# Substitutions in a minibinder for a DjlA domain protein

The target is the co-chaperone DjlA N-terminal domain-containing protein.

Target sequence: MFMDLLTRLMGDTAAPIDRDDAELAIAALLVRLARADDHYDQAERDRIEQVLSRRGLTAAEAAARRAQAEALEAEASDTVRFTRQIKDRIALEDRRAVLAALWEVAYADNSRDADEDSLIRLVSSLLGMTDRESAEIRQQVLARTGLEP

Starting binder: SAELEENRRELERVRRLLRAIDRLERRLERAMAGLRAMGSGGAIQEALSILAAIRWVLAFLRPILEVGDGMLQSEVEELEREERARQ

Predicted complex (target, then binder):
Amino acid sequence: MFMDLLTRLMGDTAAPIDRDDAELAIAALLVRLARADDHYDQAERDRIEQVLSRRGLTAAEAAARRAQAEALEAEASDTVRFTRQIKDRIALEDRRAVLAALWEVAYADNSRDADEDSLIRLVSSLLGMTDRESAEIRQQVLARTGLEP
Amino acid sequence: SAELEENRRELERVRRLLRAIDRLERRLERAMAGLRAMGSGGAIQEALSILAAIRWVLAFLRPILEVGDGMLQSEVEELEREERARQ
Repeated sequence: MFMDLLTRLMGDTAAPIDRDDAELAIAALLVRLARADDHYDQAERDRIEQVLSRRGLTAAEAAARRAQAEALEAEASDTVRFTRQIKDRIALEDRRAVLAALWEVAYADNSRDADEDSLIRLVSSLLGMTDRESAEIRQQVLARTGLEP
Repeated sequence: SAELEENRRELERVRRLLRAIDRLERRLERAMAGLRAMGSGGAIQEALSILAAIRWVLAFLRPILEVGDGMLQSEVEELEREERARQ
């Protein structure tokens, strides 16, 4: 349920370009997650602000960023434009090479870990890659390392 | 209940993913440090750029999963209280 919701929403939200955009994108995604069941109250606002404060914002900055994210989230169609910008940026830097390098880092000790595999699949979704594209890259890396599927 | 068991499974999955992020970040840091020690050539800078992109993606996912951990923990605790009240 939570992971299915997260995966669906990340298809509309892209990796950030810089740190200020990252913090806003995180806050906006958190607001979308909290609103997904049509129940968004003070406890959920407080939780979002607590996470932002742990990332280095003061209490006032966290409240302002949460309010900014609420406004951005209310304009749901605008998050699609944000996602496209990130995909274009990473495409210029070869999204396939980034994903292949991540698989190689994960398999550097010539072993497979199911949790790392699951994490890399989540990253593939964030990068806007289809399950087929991701599987092809994974197989190419496995073939180079000699690991079984 | 079935809802409680599903939330427990999702909480455990989130925690496993957070641990996987920790492991991959450590490997990335070691790989980047090794590349920096080799020099500053163009091929080294390209490799560092790719590893830095991976680090940015993991840093983006971590706080999202951390909020998920808190939300699922709260839901599990609430469902556990409800189950005890029915017993």

None of these binders has been made or tested, so every structure and binding outcome is a computed prediction.

## Step 1: p.Ile50Val

Judge the binder's p.Ile50Val variant: does predicted binding drop?

Result: No, it holds about steady. Valine, like isoleucine, reaches target Val98 from the binder's second helix, so the extra carbon seems dispensable. The starting design stays.

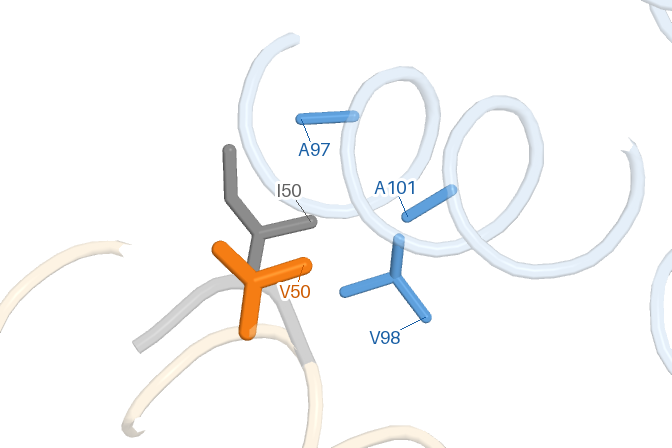
The p.Ile50Val site, with the old side chain gray, the new one orange and target Ala97, Val98 and Ala101 blue. Here and below, any dashes link polar atoms that lie close in one sampled model; the text counts only contacts that most of the models share.

## Step 2: p.Leu24Lys

For binding, is p.Leu24Lys an upgrade or a downgrade?

Result: A large predicted downgrade. Leucine, on the binder's first helix, rests against target Val105, Ala106 and Glu116. The lysine variant cannot be placed reliably, perhaps because burying a charge on this partly nonpolar patch is costly.

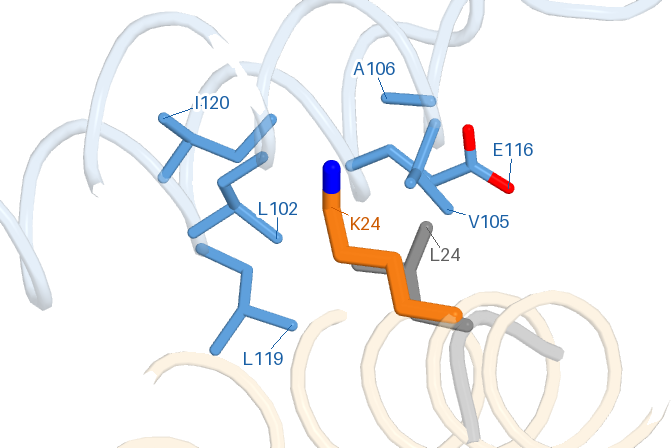
The p.Leu24Lys variant laid onto the earlier pose, near target Val105, Ala106 and Glu116.

## Step 3: p.Ile64Trp

What does p.Ile64Trp do to the strength of the complex?

Result: It is predicted to weaken it. This second-helix isoleucine fits against target Leu6 and Leu29. Tryptophan is also hydrophobic but may be too bulky, though the variant's pose is uncertain.

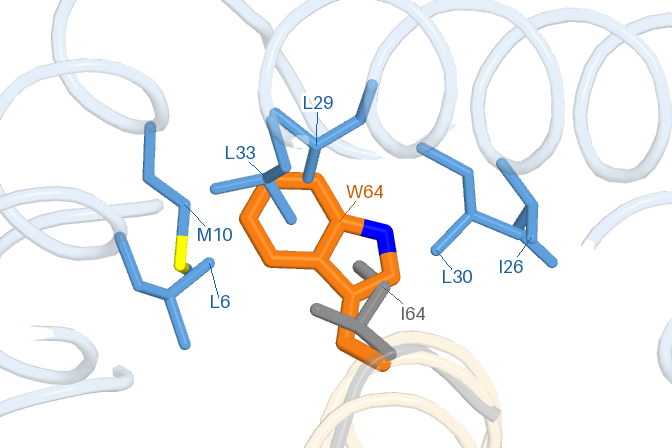
The p.Ile64Trp variant laid onto the earlier pose, near target Leu6 and Leu29.

## Step 4: p.Leu65Asp

Does p.Leu65Asp affect how the binder holds the target?

Result: It seems to: predicted binding weakens. This second-helix leucine only grazes target Leu6. No dependable pose emerges with aspartate, whose charge probably suits even the edge of a hydrophobic patch poorly.

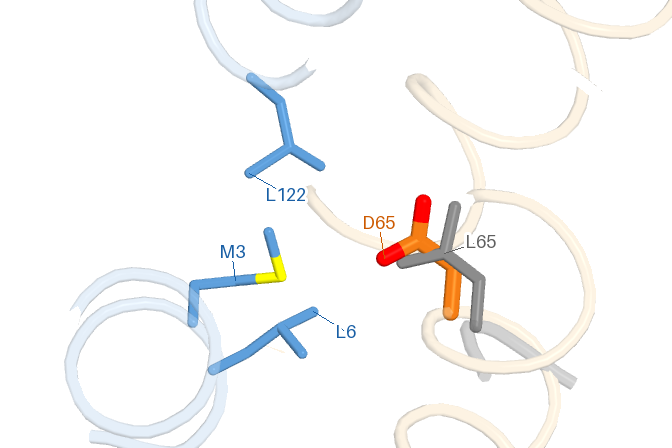
The p.Leu65Asp variant laid onto the earlier pose, near target Met3, Leu6 and Leu122.

## Step 5: p.Ser74Glu

What's the binding outcome of p.Ser74Glu?

Result: No meaningful shift is predicted. Serine, late in the second helix, hardly reaches target Arg47, while glutamate forms a salt bridge with it. Such pairs often gain little over contact with water, which may apply here. Serine stays.

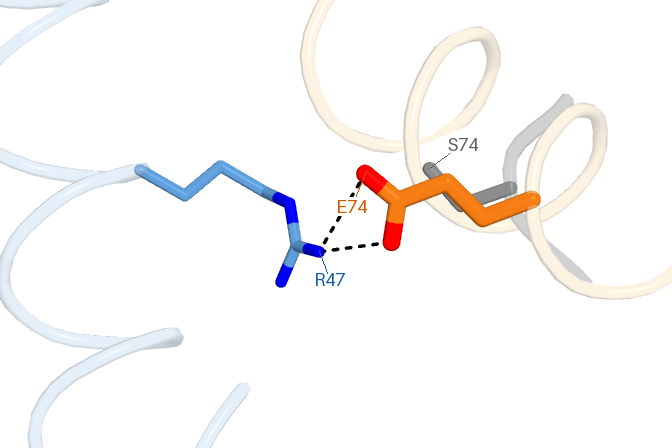
The p.Ser74Glu site beside target Arg47.

## Step 6: p.Arg27Tyr

Judge p.Arg27Tyr: does predicted binding drop?

Result: Yes, it drops. This first-helix arginine touches target Val105, hydrogen-bonds to the backbone of target Ala106 and forms salt bridges with target Asp109 and Glu116. The variant's placement is unclear, but neutral tyrosine cannot pair charges, a likely cause.

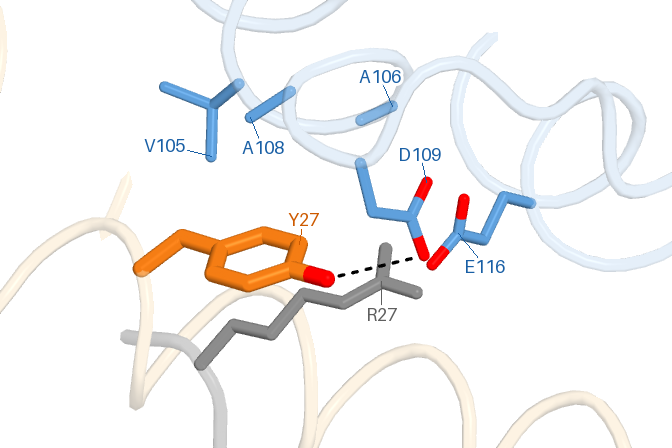
The p.Arg27Tyr site with target Val105, Ala106, Asp109 and Glu116.

## Step 7: p.Pro63Asp

Is p.Pro63Asp an upgrade or a downgrade for binding?

Result: Neither; the prediction is a sideways move. Proline, in the second helix, lies against target Ile26 and Arg55. Aspartate instead touches target Val51 and forms a salt bridge with Arg55. The gains and losses may cancel, and the starting binder remains the best design so far.

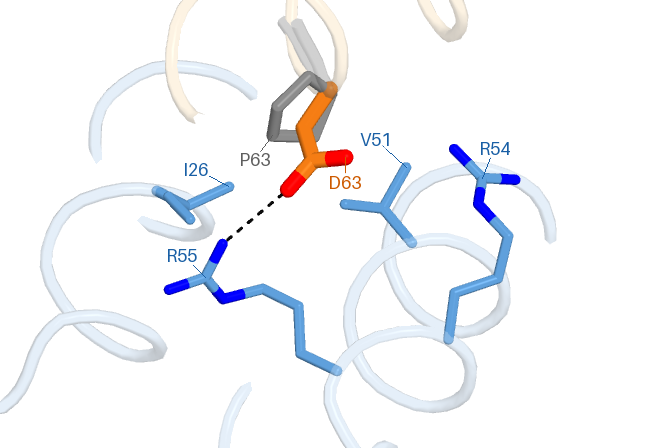
The p.Pro63Asp site with target Ile26, Val51 and Arg55.

## Step 8: p.Val67Tyr

What does p.Val67Tyr do to the strength of the complex?

Result: It strengthens the modelled complex. Valine, on the second helix, meets target Leu30 and Val51. Tyrosine keeps the Leu30 contact, extends to target Arg47 and Ile48, and hydrogen-bonds to target Glu44. A ring with a polar tip appears to suit this mixed surface, and the substitution is carried forward.

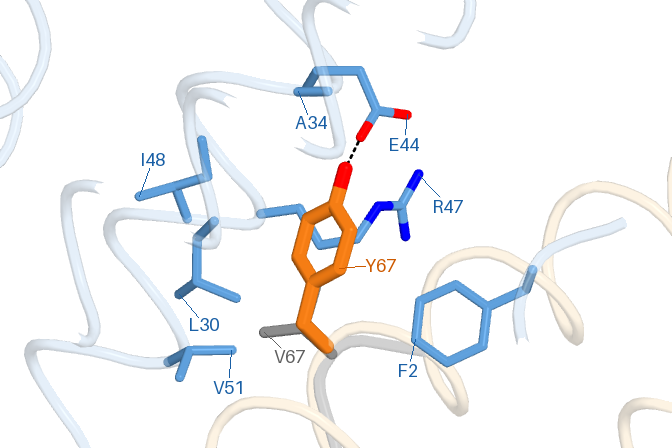
The p.Val67Tyr site with target Leu30, Glu44, Arg47, Ile48 and Val51.

## Step 9: p.Glu46Arg

Does p.Glu46Arg affect binding?

Result: It seems to: predicted binding improves. Neither side chain at this second-helix position touches the target consistently here, so the contacts leave the gain unexplained. A positive charge may better suit the target's nearby acidic residues. Arg46 joins Tyr67 in the best design so far.

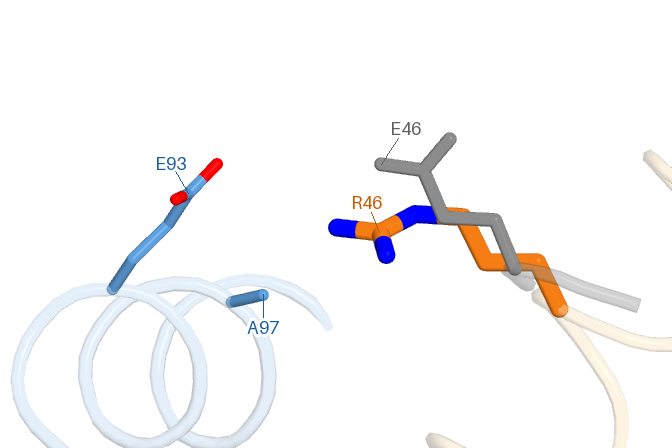
The p.Glu46Arg site with target Glu93 and Ala97.

## Step 10: p.Tyr67Val

What's the binding outcome of p.Tyr67Val?

Result: A predicted reduction. Valine touches target Leu30, Arg47 and Val51 but gives up Ile48 and the hydrogen bond to Glu44. Binder Arg46 now pairs with target Asp94, apparently without making up the loss. Tyrosine stays.

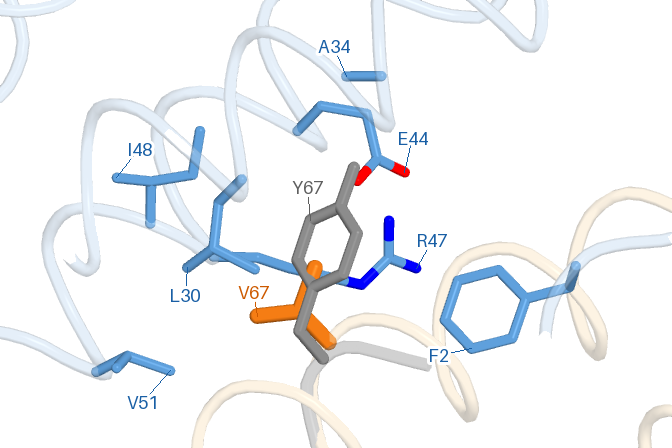
The p.Tyr67Val site with target Leu30, Glu44, Arg47, Ile48 and Val51.

## Step 11: p.Phe60Arg

Judge p.Phe60Arg: does predicted binding drop?

Result: Yes, sharply. This second-helix phenylalanine nestles against target Ala25, Ile26 and Leu126. With arginine, the binder shifts and the new side chain meets target Phe82 instead. The nonpolar site probably cannot accommodate a charge.

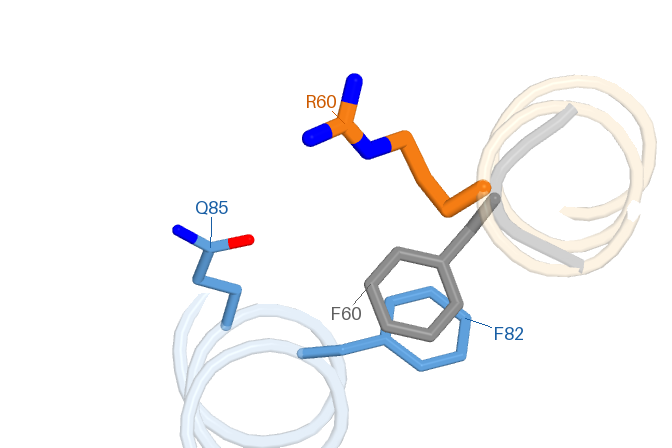
The p.Phe60Arg site with target Phe82 and Gln85, the old binder laid onto the new pose.

## Step 12: p.Trp56Asp

For binding, is p.Trp56Asp an upgrade or a downgrade?

Result: A predicted downgrade. Tryptophan spreads from the second helix across target Ala15, Pro16, Ile17, Arg19 and Ala22. Aspartate makes no lasting contact, so losing that broad surface is the likely cost.

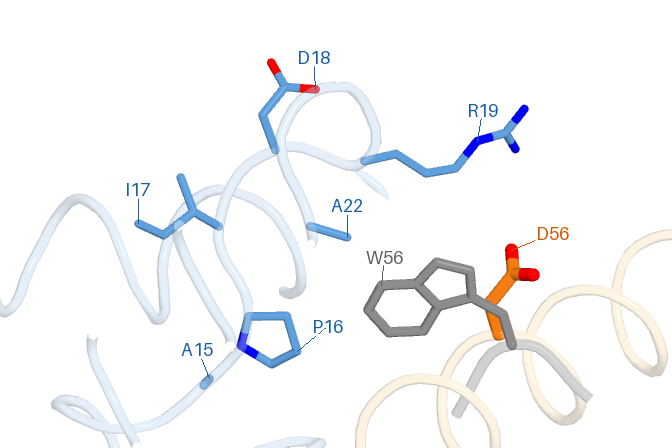
The p.Trp56Asp site with target Ala15 through Arg19, and Ala22.

## Step 13: p.Tyr67Leu

What does p.Tyr67Leu do to the strength of the complex?

Result: It is expected to weaken it. Leucine reaches target Leu30, Leu33 and Arg47 but, like valine, misses Ile48 and cannot hydrogen-bond to Glu44. Tyrosine's advantage may lie in its ring, its hydroxyl or both.

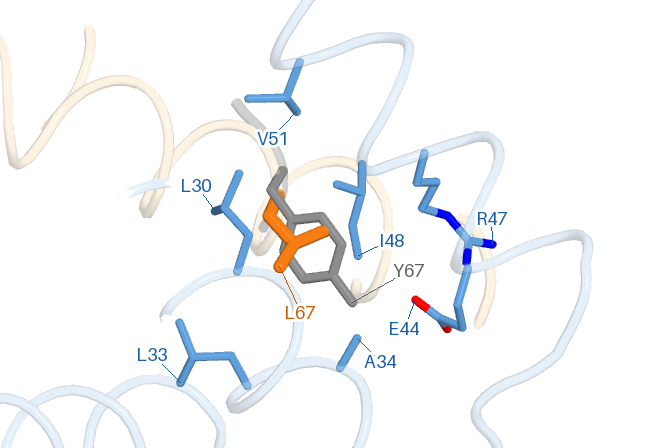
The p.Tyr67Leu site with target Leu30, Leu33, Glu44, Arg47 and Ile48.

## Step 14: p.Gly68Ala

Does p.Gly68Ala affect how the binder holds the target?

Result: It seems to: predicted binding weakens greatly. This second-helix glycine just brushes target Phe2. Alanine presses against that residue, while binder Glu10 and Arg13 lose contacts with target Met3. Even a methyl group may crowd the target's N-terminus.

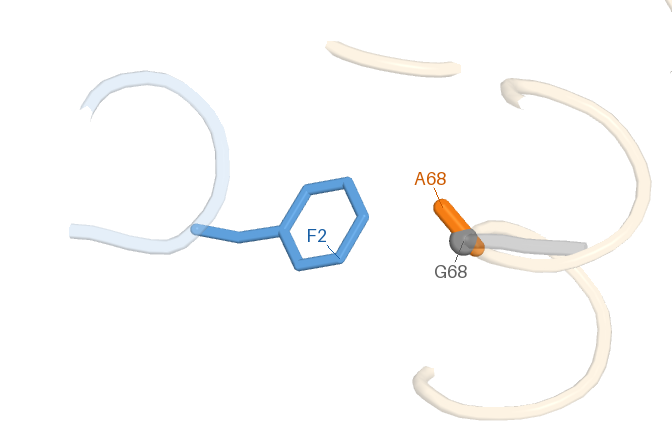
The p.Gly68Ala site beside target Phe2.

## Step 15: p.Ile54Trp

What's the binding outcome of p.Ile54Trp?

Result: A computed reduction. Isoleucine, on the second helix, contacts target Val98, Ala101 and Leu102. Tryptophan loses Ala101 but adds target Leu99, Val123 and Leu127, plus a hydrogen bond to Val98's backbone. Binder Ile50 meanwhile loses target Ala97, suggesting that the bulk disturbs the surrounding fit.

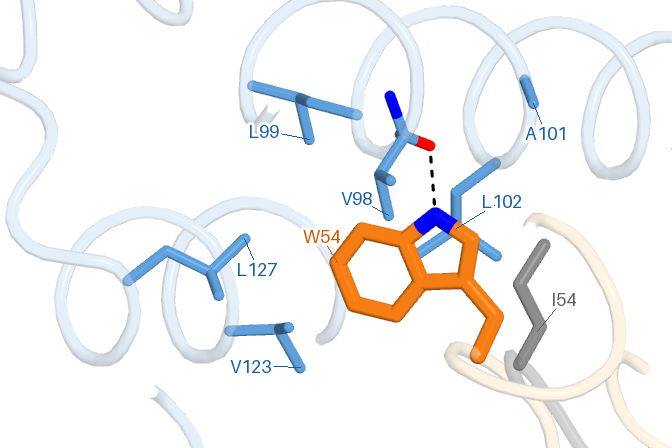
The p.Ile54Trp site with target Val98, Leu99, Leu102, Val123 and Leu127.

## Step 16: p.Leu24Pro

Judge p.Leu24Pro: does predicted binding drop?

Result: Yes, steeply. Proline keeps leucine's contact with target Glu116 but loses Ala106, and binder Arg27 loses its salt bridge to target Glu116. Like lysine, proline probably fills this site poorly, and it may also distort the first helix.

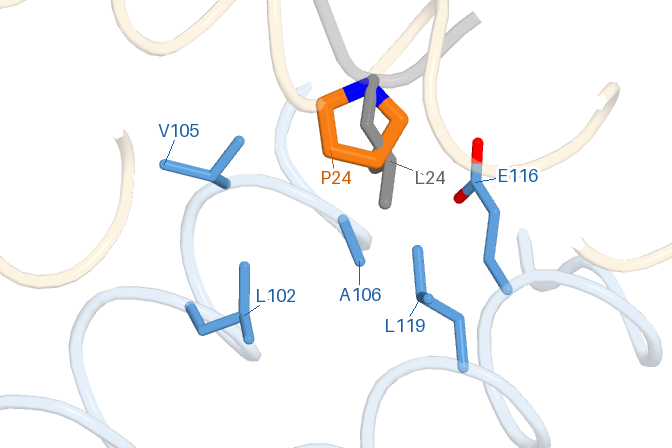
The p.Leu24Pro site with target Val105, Ala106 and Glu116.

## Step 17: p.Ile54Ala

Is p.Ile54Ala an upgrade or a downgrade for binding?

Result: A predicted upgrade. Alanine gives up target Val98 and Ala101, keeping Leu102. Elsewhere, binder Leu24, Ile50 and Ala53 gain contacts with target Ile120, Asp94 and Ile90, respectively. Taken with the tryptophan variant, this suggests that a small side chain lets the helices settle better. Alanine is kept.

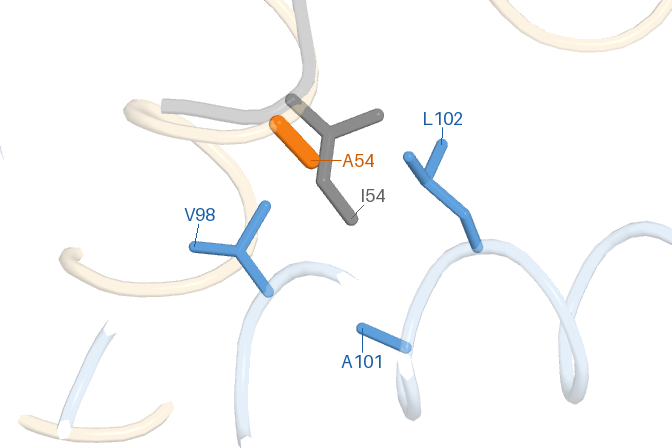
The p.Ile54Ala site with target Val98, Ala101 and Leu102.

## Which design ranks highest?

The overall best carries p.Glu46Arg+p.Ile54Ala+p.Val67Tyr. It is predicted to bind far better than the start, with a confidently modelled interface.

Final binder: SAELEENRRELERVRRLLRAIDRLERRLERAMAGLRAMGSGGAIQRALSILAAARWVLAFLRPILEYGDGMLQSEVEELEREERARQ

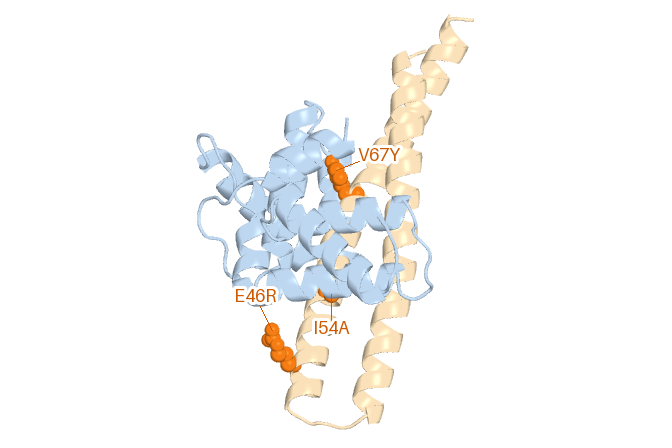
The final complex, with the target pale blue, the binder pale orange and the side chains that differ from the start as orange spheres.

## What does this target want from a binder?

The predictions favor hydrophobic side chains at binder Leu24, Phe60, Ile64 and Leu65, with a broad aromatic surface at Trp56. They also favor binder Arg27 facing target Asp109 and Glu116, and binder Tyr67 reaching target Glu44. Arginine is preferred to glutamate at binder position 46, where it pairs with target Asp94 in the final model. Small residues matter too, with alanine favored at binder position 54 and glycine at 68.

On the binder, the predictions argue against lysine or proline at 24, tyrosine at 27, aspartate at 56 or 65, arginine at 60, valine or leucine at 67, and added bulk at 54, 64 or 68. New salt bridges at 63 and 74 make little predicted difference, so an added contact is best judged by how the whole interface fits around it.